Q: The target is the sigma-24 subunit (ECF subfamily) of RNA polymerase from Runella.

Target sequence: MTSKSLPNFDEALVWDCFRDGDKKAFTEIYERFAKVLYNYAYKLTHDSQVAQDAVQELFVEIWEARERLSATDSIRFYLYRSLRRKIHRSYQTEWRADLSALQDHEVPDTLLWPSIEDMTITAESLEANIKWLKSQLEQLSAREYEALQLRFYDGLDYDQIADILQINDQSARNLITRAIQRLRRNIPDSLLHVLLYSLFQSYQ

Starting minibinder: MSEEELARKVMEEHVEPFAKELAEMGVDVDDPEQLYDGGLFFLVGMYFRFEKNGLDLYKVLVEELPEILSELKEKVKEYAEELR

The two are predicted to dock like this:
């Protein structure tokens, strides 16, 4: 059962080979990490050209400094940390001079309302989220679930619910509010993004 | 009436009473967090009503949720103005 655990890519070994000047090892590191580093740099800078330049500069710099770099058993962590420091250092100067703030003023991609093609991807997530919602409703307290069912399945108003549950009207309303708050703490991110995207569209 | 037409009718009939309820609760739809709670509350209500009618909630929500939440926001504002 352990033959699959013998990876073709030993990070510590490949890193050591690269530090010793092995160009194949360097190429392997570049091919494995350049795209994910670009995506990370783009999330930090929101500028495709800046992100591309930062990643290219990083790889040039680590190649030139290779013999002076420390060993690592996590190439990914080292590269992410180095890229983040490079962006912060390089763009703290330029961005502060050219921009009003370093904060991203754009809505994150996960909160933007998707196109029709993006909705197809979101629809698969939404199906899973509805199954999740059902499971969360089943985990509510018996009184919370009963209050929701009386309200929404049976269509009763709050004074009828209060009478059935032998509580006052405000307590019946509070049961439903508490049920919603419990679901809120555990809602999947994809469902959250759909709901919040509609809010951001309303503000724009 | 087709299943899709019934689902749309059930959904549209749900929006109006629900908007009144949110307005009576004092939900501020210009506060994103409160509108989020209203949207979740609406989704829970739709789950139960679709179960009662034997309808497929998933298919309808994929197509309609953004417009429904926008309509809900507008209706809550209208009813909140009437309550003042």
């Amino acid at each position: 059962m352990t033959s699959k655990s013998l990876p073709n890519f030993d990070e510590a070994l490949v890193w050591d080979c690269f530090r010793d000047g092995d160009k194949k090892a360097f190429t392997e590191i570049y091919e494995r990490f350049a795209k994910v580093l670009y995506n990370y740099a783009y999330k930090l800078t929101h500028d495709s050209q800046v992100a591309q330049d930062a990643v290219q500069e990083l790889f040039v710099e680590i190649w030139e400094a290779r013999e002076r770099l420390s060993a690592t058993d996590s190439i990914r962590f080292y590269l992410y940390r180095s890229l983040r420091r490079k962006i912060h250092r390089s763009y703290q100067t330029e961005w502060r001079a050219d921009l009003s703030a370093l904060q991203d003023h754009e809505v994150p991609d996960t909160l933007l309302w998707p196109s029709i093609e993006d909705m197809t991807i979101t629809a698969e997530s939404l199906e899973a989220n509805i199954k999740w919602l059902k499971s969360q409703l089943e985990q509510l307290s018996a009184r919370e679930y009963e209050a929701l069912q009386l309200r929404f399945y049976d269509g009763l108003d709050y004074d009828q619910i209060a009478d059935i549950l032998q509580i006052n009207d405000q307590s019946a309303r509070n049961l439903i509010t508490r049920a919603i708050q419990r679901l809120r703490r555990n809602i999947p991110d994809s469902l959250l993004h759909v709901l919040l995207y509609s809010l951001f569209q309303s503000y724009q | 009436m087709s299943e899709e037409e019934l689902a749309r009718k059930v959904m549209e009939e749900h929006v109006e009473p629900f908007a009144k309820e949110l307005a009576e609760m004092g939900v501020d739809v210009d506060d994103p967090e409160q509108l989020y709670d209203g949207g979740l509350f609406f989704l829970v209500g739709m789950y139960f009503r679709f179960e009662k009618n034997g309808l497929d909630l998933y298919k309808v929500l994929v197509e309609e949720l953004p417009e429904i939440l926008s309509e809900l926001k507008e209706k809550v504002k209208e009813y909140a103005e009437e309550l003042r």

A: All structures and effects described here are computed predictions, and none rests on a binding measurement.

Q: What does Val62Leu, in the binder's third helix, do?

A: It is predicted to strengthen binding and becomes the baseline. Valine lies against target Ala123 and Leu126, while leucine keeps only Leu126. Elsewhere, binder Tyr47 reaches target Leu133, Pro66 meets target Ser198, and Arg49 hydrogen-bonds to the target's Phe152 backbone. The benefit may come from the neighbors settling differently.

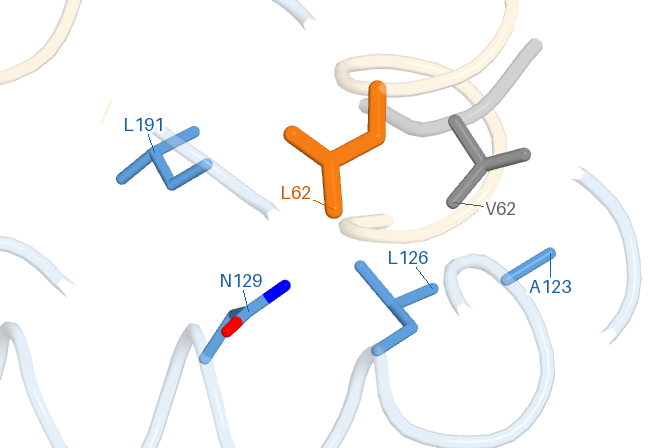
Val62Leu near target Ala123 and Leu126, with the old side chain gray, the new one orange and target residues blue. In every panel, a dashed line is a polar contact in that particular model; the discussion ignores those that don't recur across predictions.

Q: What about Leu40Asp/Leu69Gln, in the second and third helices?

A: The pair is predicted to weaken binding greatly, and no reliable bound arrangement emerges. In the baseline, Leu40 nestles among target Ile180, Arg184 and Leu195, and Leu69 touches target Ser198 and Leu199. Burying charged or polar groups on these largely oily surfaces is probably costly, though either mutation could be responsible.

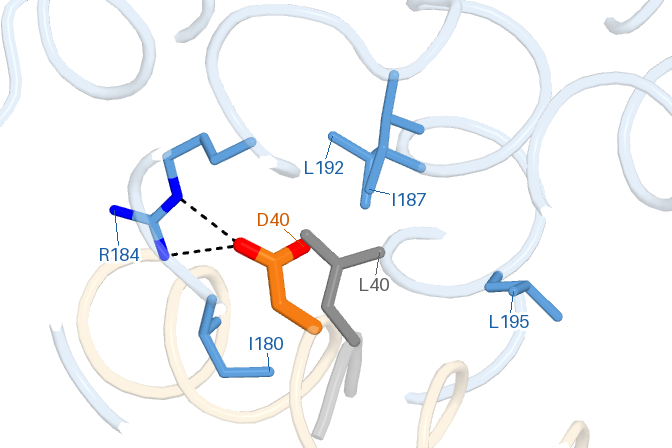
Leu40Asp with target Ile180, Arg184 and Leu195.

Q: And Leu35Ile/Leu40Arg, both in the second helix?

A: Predicted binding is far weaker, again without a dependable pose. Leu35 normally rests on target Leu199 and Phe200, and isoleucine preserves its hydrophobic character. Arginine at 40 is the likelier culprit, since both variants with a charge there fare badly, but neither isolates it.

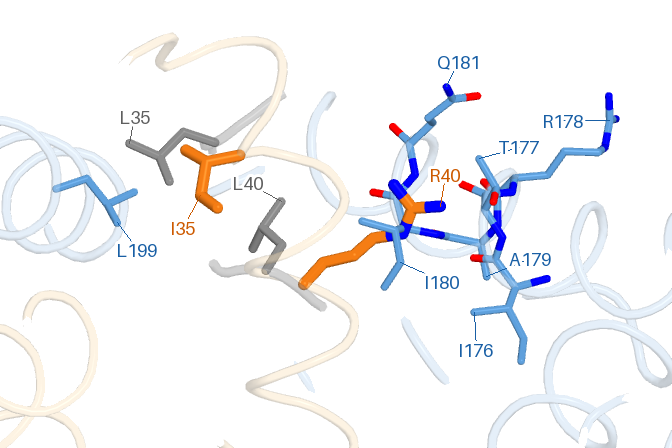
Leu35Ile/Leu40Arg laid onto the earlier design's pose, with target Ile180, Gln181 and Leu199.

Q: How does Gly45Lys/Phe48Met, further along that helix, compare?

A: It is predicted to weaken binding. Phe48 spans target Tyr145, Leu148, Gln149, Phe152 and Tyr153, and methionine loses Phe152 and Tyr153. Lys45 does press on target Phe152, which glycine only grazes, but the binder shifts and its Glu21 leaves target Tyr158. A flexible chain may substitute poorly for a ring among these aromatics, though the lysine could contribute too.

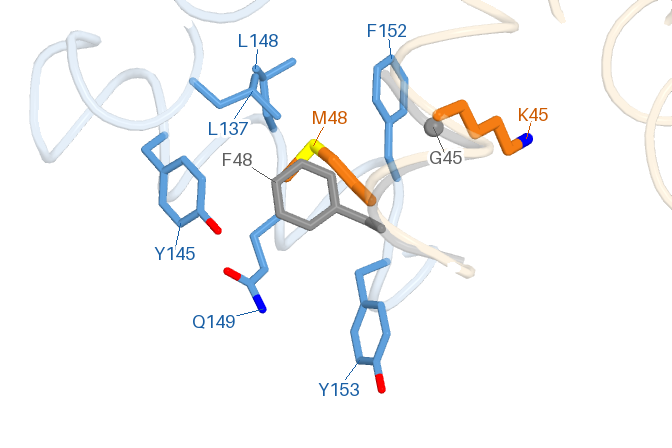
Gly45Lys/Phe48Met with target Tyr145, Phe152 and Tyr153.

Q: What happens with Asp30Asn/Lys73Met?

A: Together they are predicted to strengthen binding, and both enter the baseline. In the binder's loop, position 30 loses a backbone hydrogen bond to target Arg84 and has no lasting partner. In the third helix, Lys73 hydrogen-bonds to the target's Leu199 backbone, whereas methionine lies against that leucine. An uncharged chain plausibly suits this spot, but the credit cannot be divided.

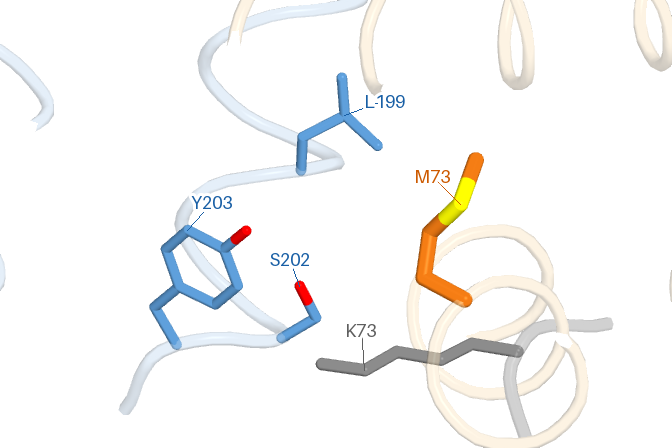
Lys73Met with target Leu199, Ser202 and Tyr203.

Q: What comes of Phe41Leu/Tyr47His, in the second helix?

A: Binding is predicted to weaken. Leu41 retains the phenylalanine's partners, target Phe152, Ile176 and Ile180. His47 keeps target Lys134 and Leu137 but loses Leu133, and as the pose moves, binder Val44 leaves target Phe152. The smaller, more polar ring at 47 may cover its patch less well, although it is not changed alone.

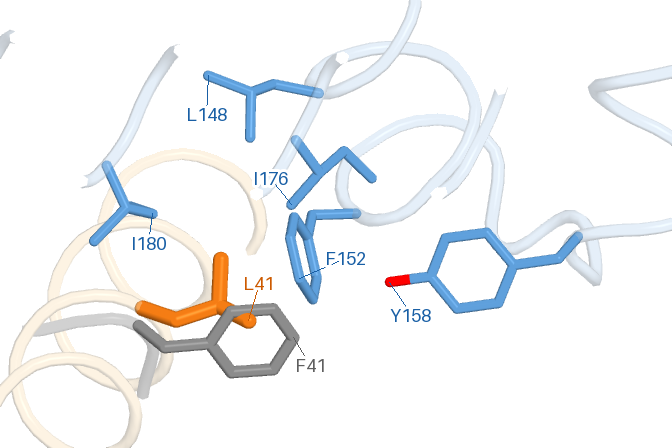
Phe41Leu with target Phe152, Ile176 and Ile180.

Q: And Gln34Ser/Phe48Leu, in the same helix?

A: This variant is also predicted to weaken binding. Neither residue at 34 holds on to the target. Leu48 keeps target Leu148 and Phe152 but gives up Leu137, Tyr145, Gln149 and Tyr153. That suggests position 48 needs the ring's breadth as well as its hydrophobicity.

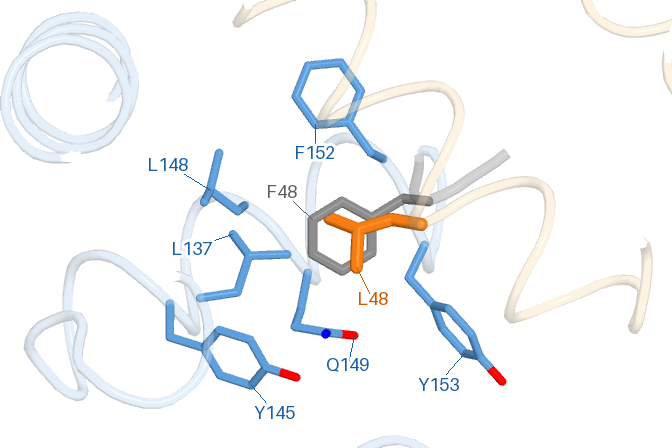
Phe48Leu with target Leu137, Tyr145, Leu148, Phe152 and Tyr153.

Q: What does Asn30Glu do in the loop?

A: It is predicted to weaken binding. Unlike the unengaged asparagine, glutamate forms a salt bridge with target Lys23 and a backbone hydrogen bond to target Trp63, while binder Pro66 leaves target Ser198. These contacts do not clearly explain the decline.

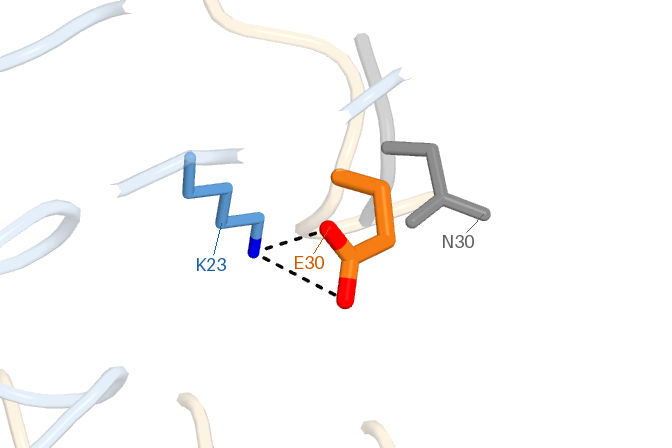
Asn30Glu with target Lys23.

Q: How does Tyr36Val/Ser70Pro, in the second and third helices, fare?

A: The pair is predicted to strengthen binding and is carried forward. Valine keeps tyrosine's contacts with target Arg184 and Leu192, and exchanges Leu199 for Phe77 and Leu196. Position 70 moves from target Ser202 to Ser198. Binder Asp31 gains a salt bridge with target Arg81, and Glu33 meets target Arg184, though binder Leu57, Tyr58 and Leu61 lose some packing. The compact valine may let the second helix seat better, but proline could share the credit.

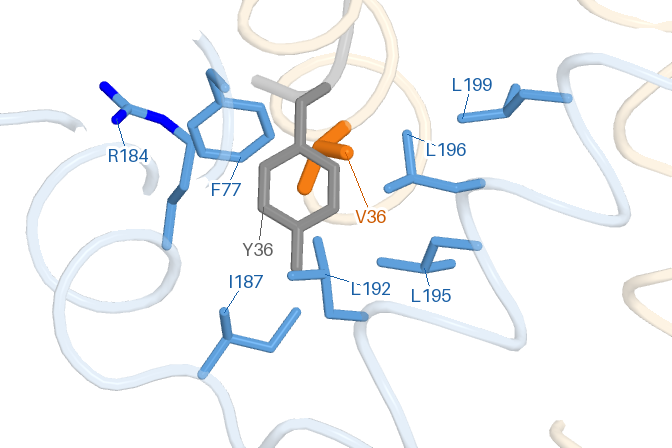
Tyr36Val with target Phe77, Arg184, Leu192 and Leu196.

Q: What about Phe41His?

A: Predicted binding is essentially unchanged, so the baseline stays. Histidine keeps target Phe152 and loses Ile176, suggesting that this position can accept a more polar ring.

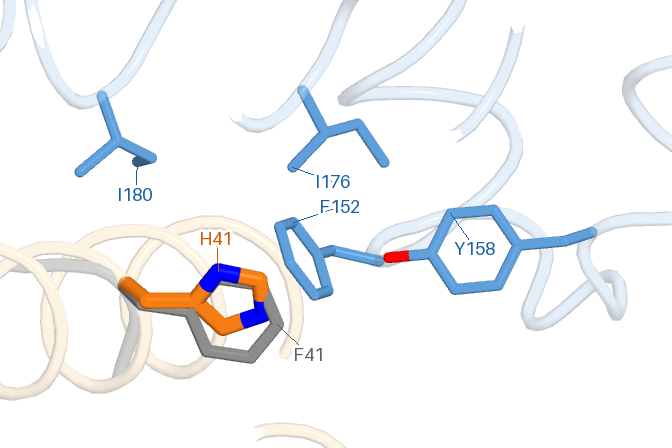
Phe41His with target Phe152 and Ile176.

Q: And Val36Arg?

A: Arginine is predicted to weaken binding. It still touches target Arg184 and Leu192 but loses Phe77 and Leu196, and binder Asp31 parts from target Arg81. Placing a positive charge beside Arg184, at an otherwise hydrophobic site, is a likely cause.

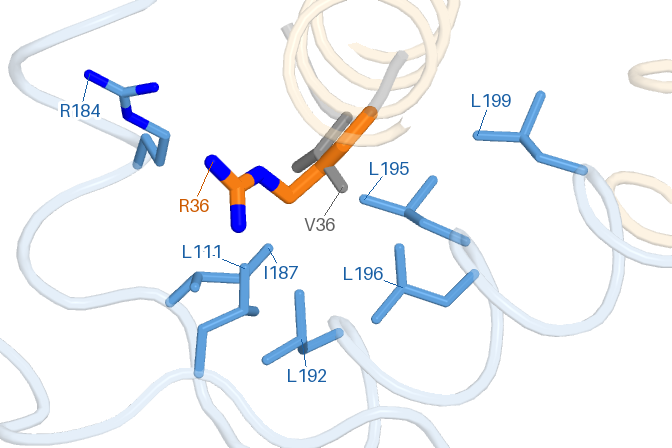
Val36Arg with target Arg184, Leu192 and Leu196.

Q: What is the effect of Gln34Glu/Leu65Met?

A: Binding is predicted to stay about level, and neither is kept. Position 34 remains unengaged. In the third helix, Leu65 brushes target Leu195 and Ser198, and methionine just as lightly brushes Val194 and Leu195, so little is exchanged.

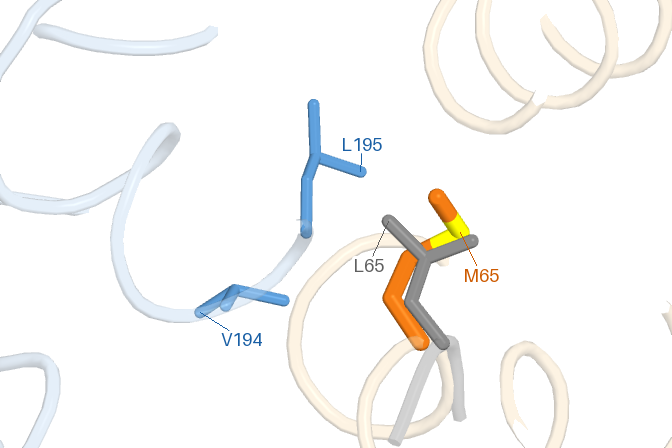
Leu65Met with target Val194 and Leu195.

Q: And Gln34Glu/Lys59Ser?

A: The predictions show no real change, and the baseline stands. Glu34 again finds no stable partner. At 59, in the third helix, lysine and serine both only skim target Leu126 and Ile130.

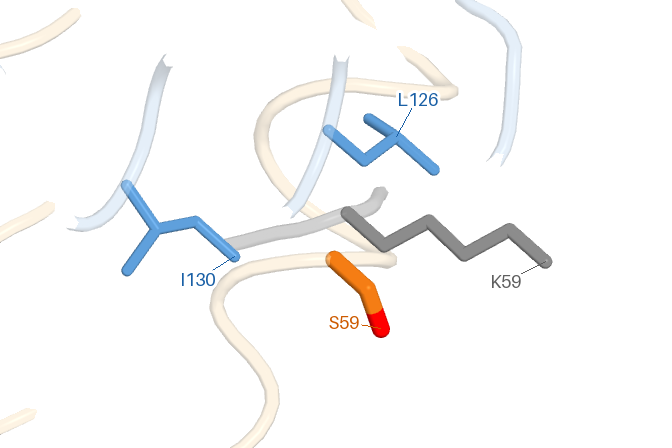
Lys59Ser with target Leu126 and Ile130.

Q: What does Arg49Val/Lys59Ser do?

A: It is predicted to strengthen binding and becomes the baseline. In the second helix, Arg49's hydrogen bond to the target's Phe152 backbone gives way to a faint valine contact, and binder Val44 loses target Leu137 and Phe152. Ser59 stays marginal. Since the preceding variant with Ser59 is neutral, Val49 is the likelier contributor, but the contacts do not show why.

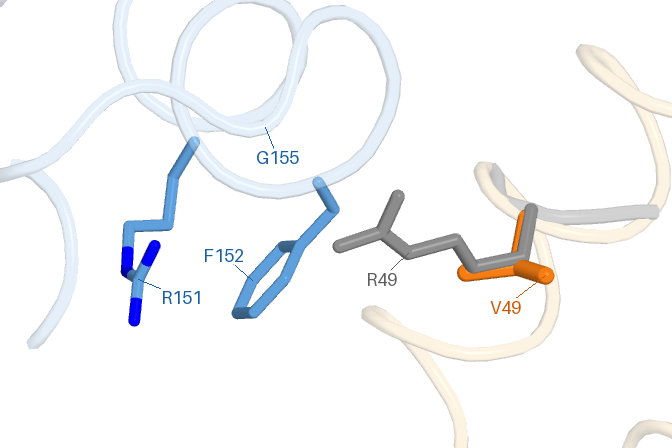
Arg49Val with target Arg151, Phe152 and Gly155.

Q: How about Met25Asn/Leu65Met?

A: This pair is predicted to weaken binding. In the first helix, Met25 has no regular target partner, and asparagine only grazes target Arg173. Met65 adds target Ile121 to leucine's contact with Val194, but binder Tyr58 loses target Lys134, and Leu62 loses target Asn129 and Ile130. Met65 appears tolerated on the earlier baseline, so suspicion falls tentatively on Asn25.

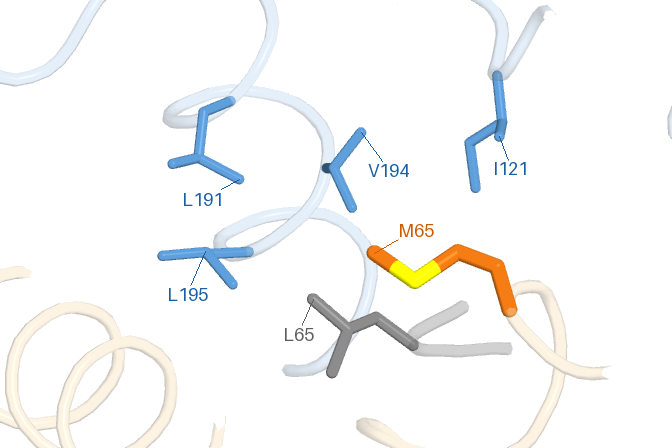
Leu65Met with target Ile121 and Val194.

Q: And Val36Glu/Phe48Met?

A: It is predicted to weaken binding sharply. Glu36 forms a salt bridge with target Arg184 but loses valine's contacts with Phe77, Leu192 and Leu195. Met48 picks up target Leu137 while dropping Gln149 and Tyr153, and the bridge from binder Asp31 to target Arg81 disappears. Both mutations may hurt, and a complementary charge apparently cannot make up for the lost packing.

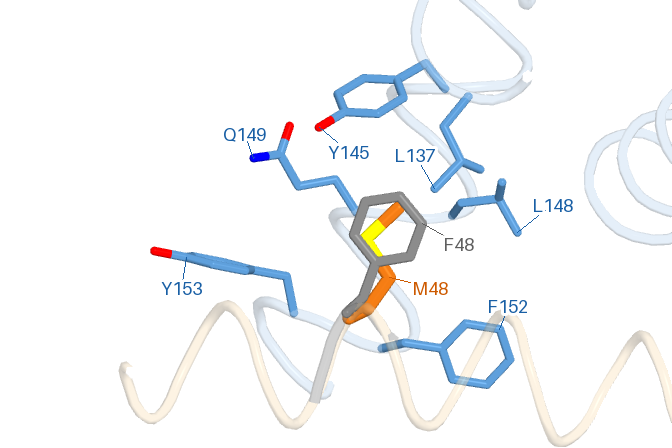
Phe48Met with target Leu137, Tyr145, Phe152 and Tyr153, the old binder laid onto the new pose.

Q: Which design is best overall?

A: The one carrying Asp30Asn/Tyr36Val/Arg49Val/Lys59Ser/Val62Leu/Ser70Pro/Lys73Met. It is predicted to bind far more strongly than the start, with a confidently modelled interface.

Final sequence: MSEEELARKVMEEHVEPFAKELAEMGVDVNDPEQLVDGGLFFLVGMYFVFEKNGLDLYSVLLEELPEILPELMEKVKEYAEELR

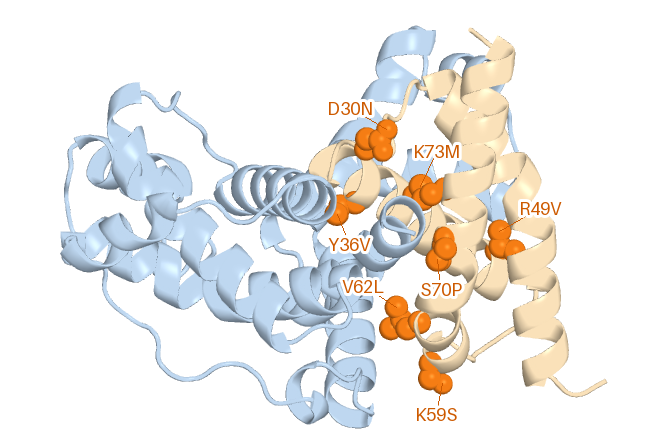
The whole final complex, with the target pale blue, the binder pale orange and side chains that differ from the start as orange spheres.

Q: What does this target want from a binder?

A: The predictions favor a hydrophobic face along the binder's second helix. That means a compact nonpolar residue at 36 against target Phe77, Leu192 and Leu196, leucine at 40 against target Ile180 and Leu195, and phenylalanine at 48 among target Tyr145, Phe152 and Tyr153. Binder Leu43 and Tyr47 cover target Leu133, while position 41 accepts phenylalanine or histidine. The third helix adds nonpolar support, with Leu62 near target Leu126 and Ile130, and Leu69 on target Leu195.

Acidic residues fit around this core: binder Glu21 pairs with target Arg151, Asp31 with target Arg81, and Glu33 and Asp37 with target Arg184. Binder positions 34 and 59 seem to matter little.

The predictions disfavor either charge at 36 or 40 and nonaromatic replacements at 48, though much of that evidence comes from paired mutations. They also caution against adding a salt bridge for its own sake, since both glutamate variants that form one at the mutated position are predicted to bind more weakly.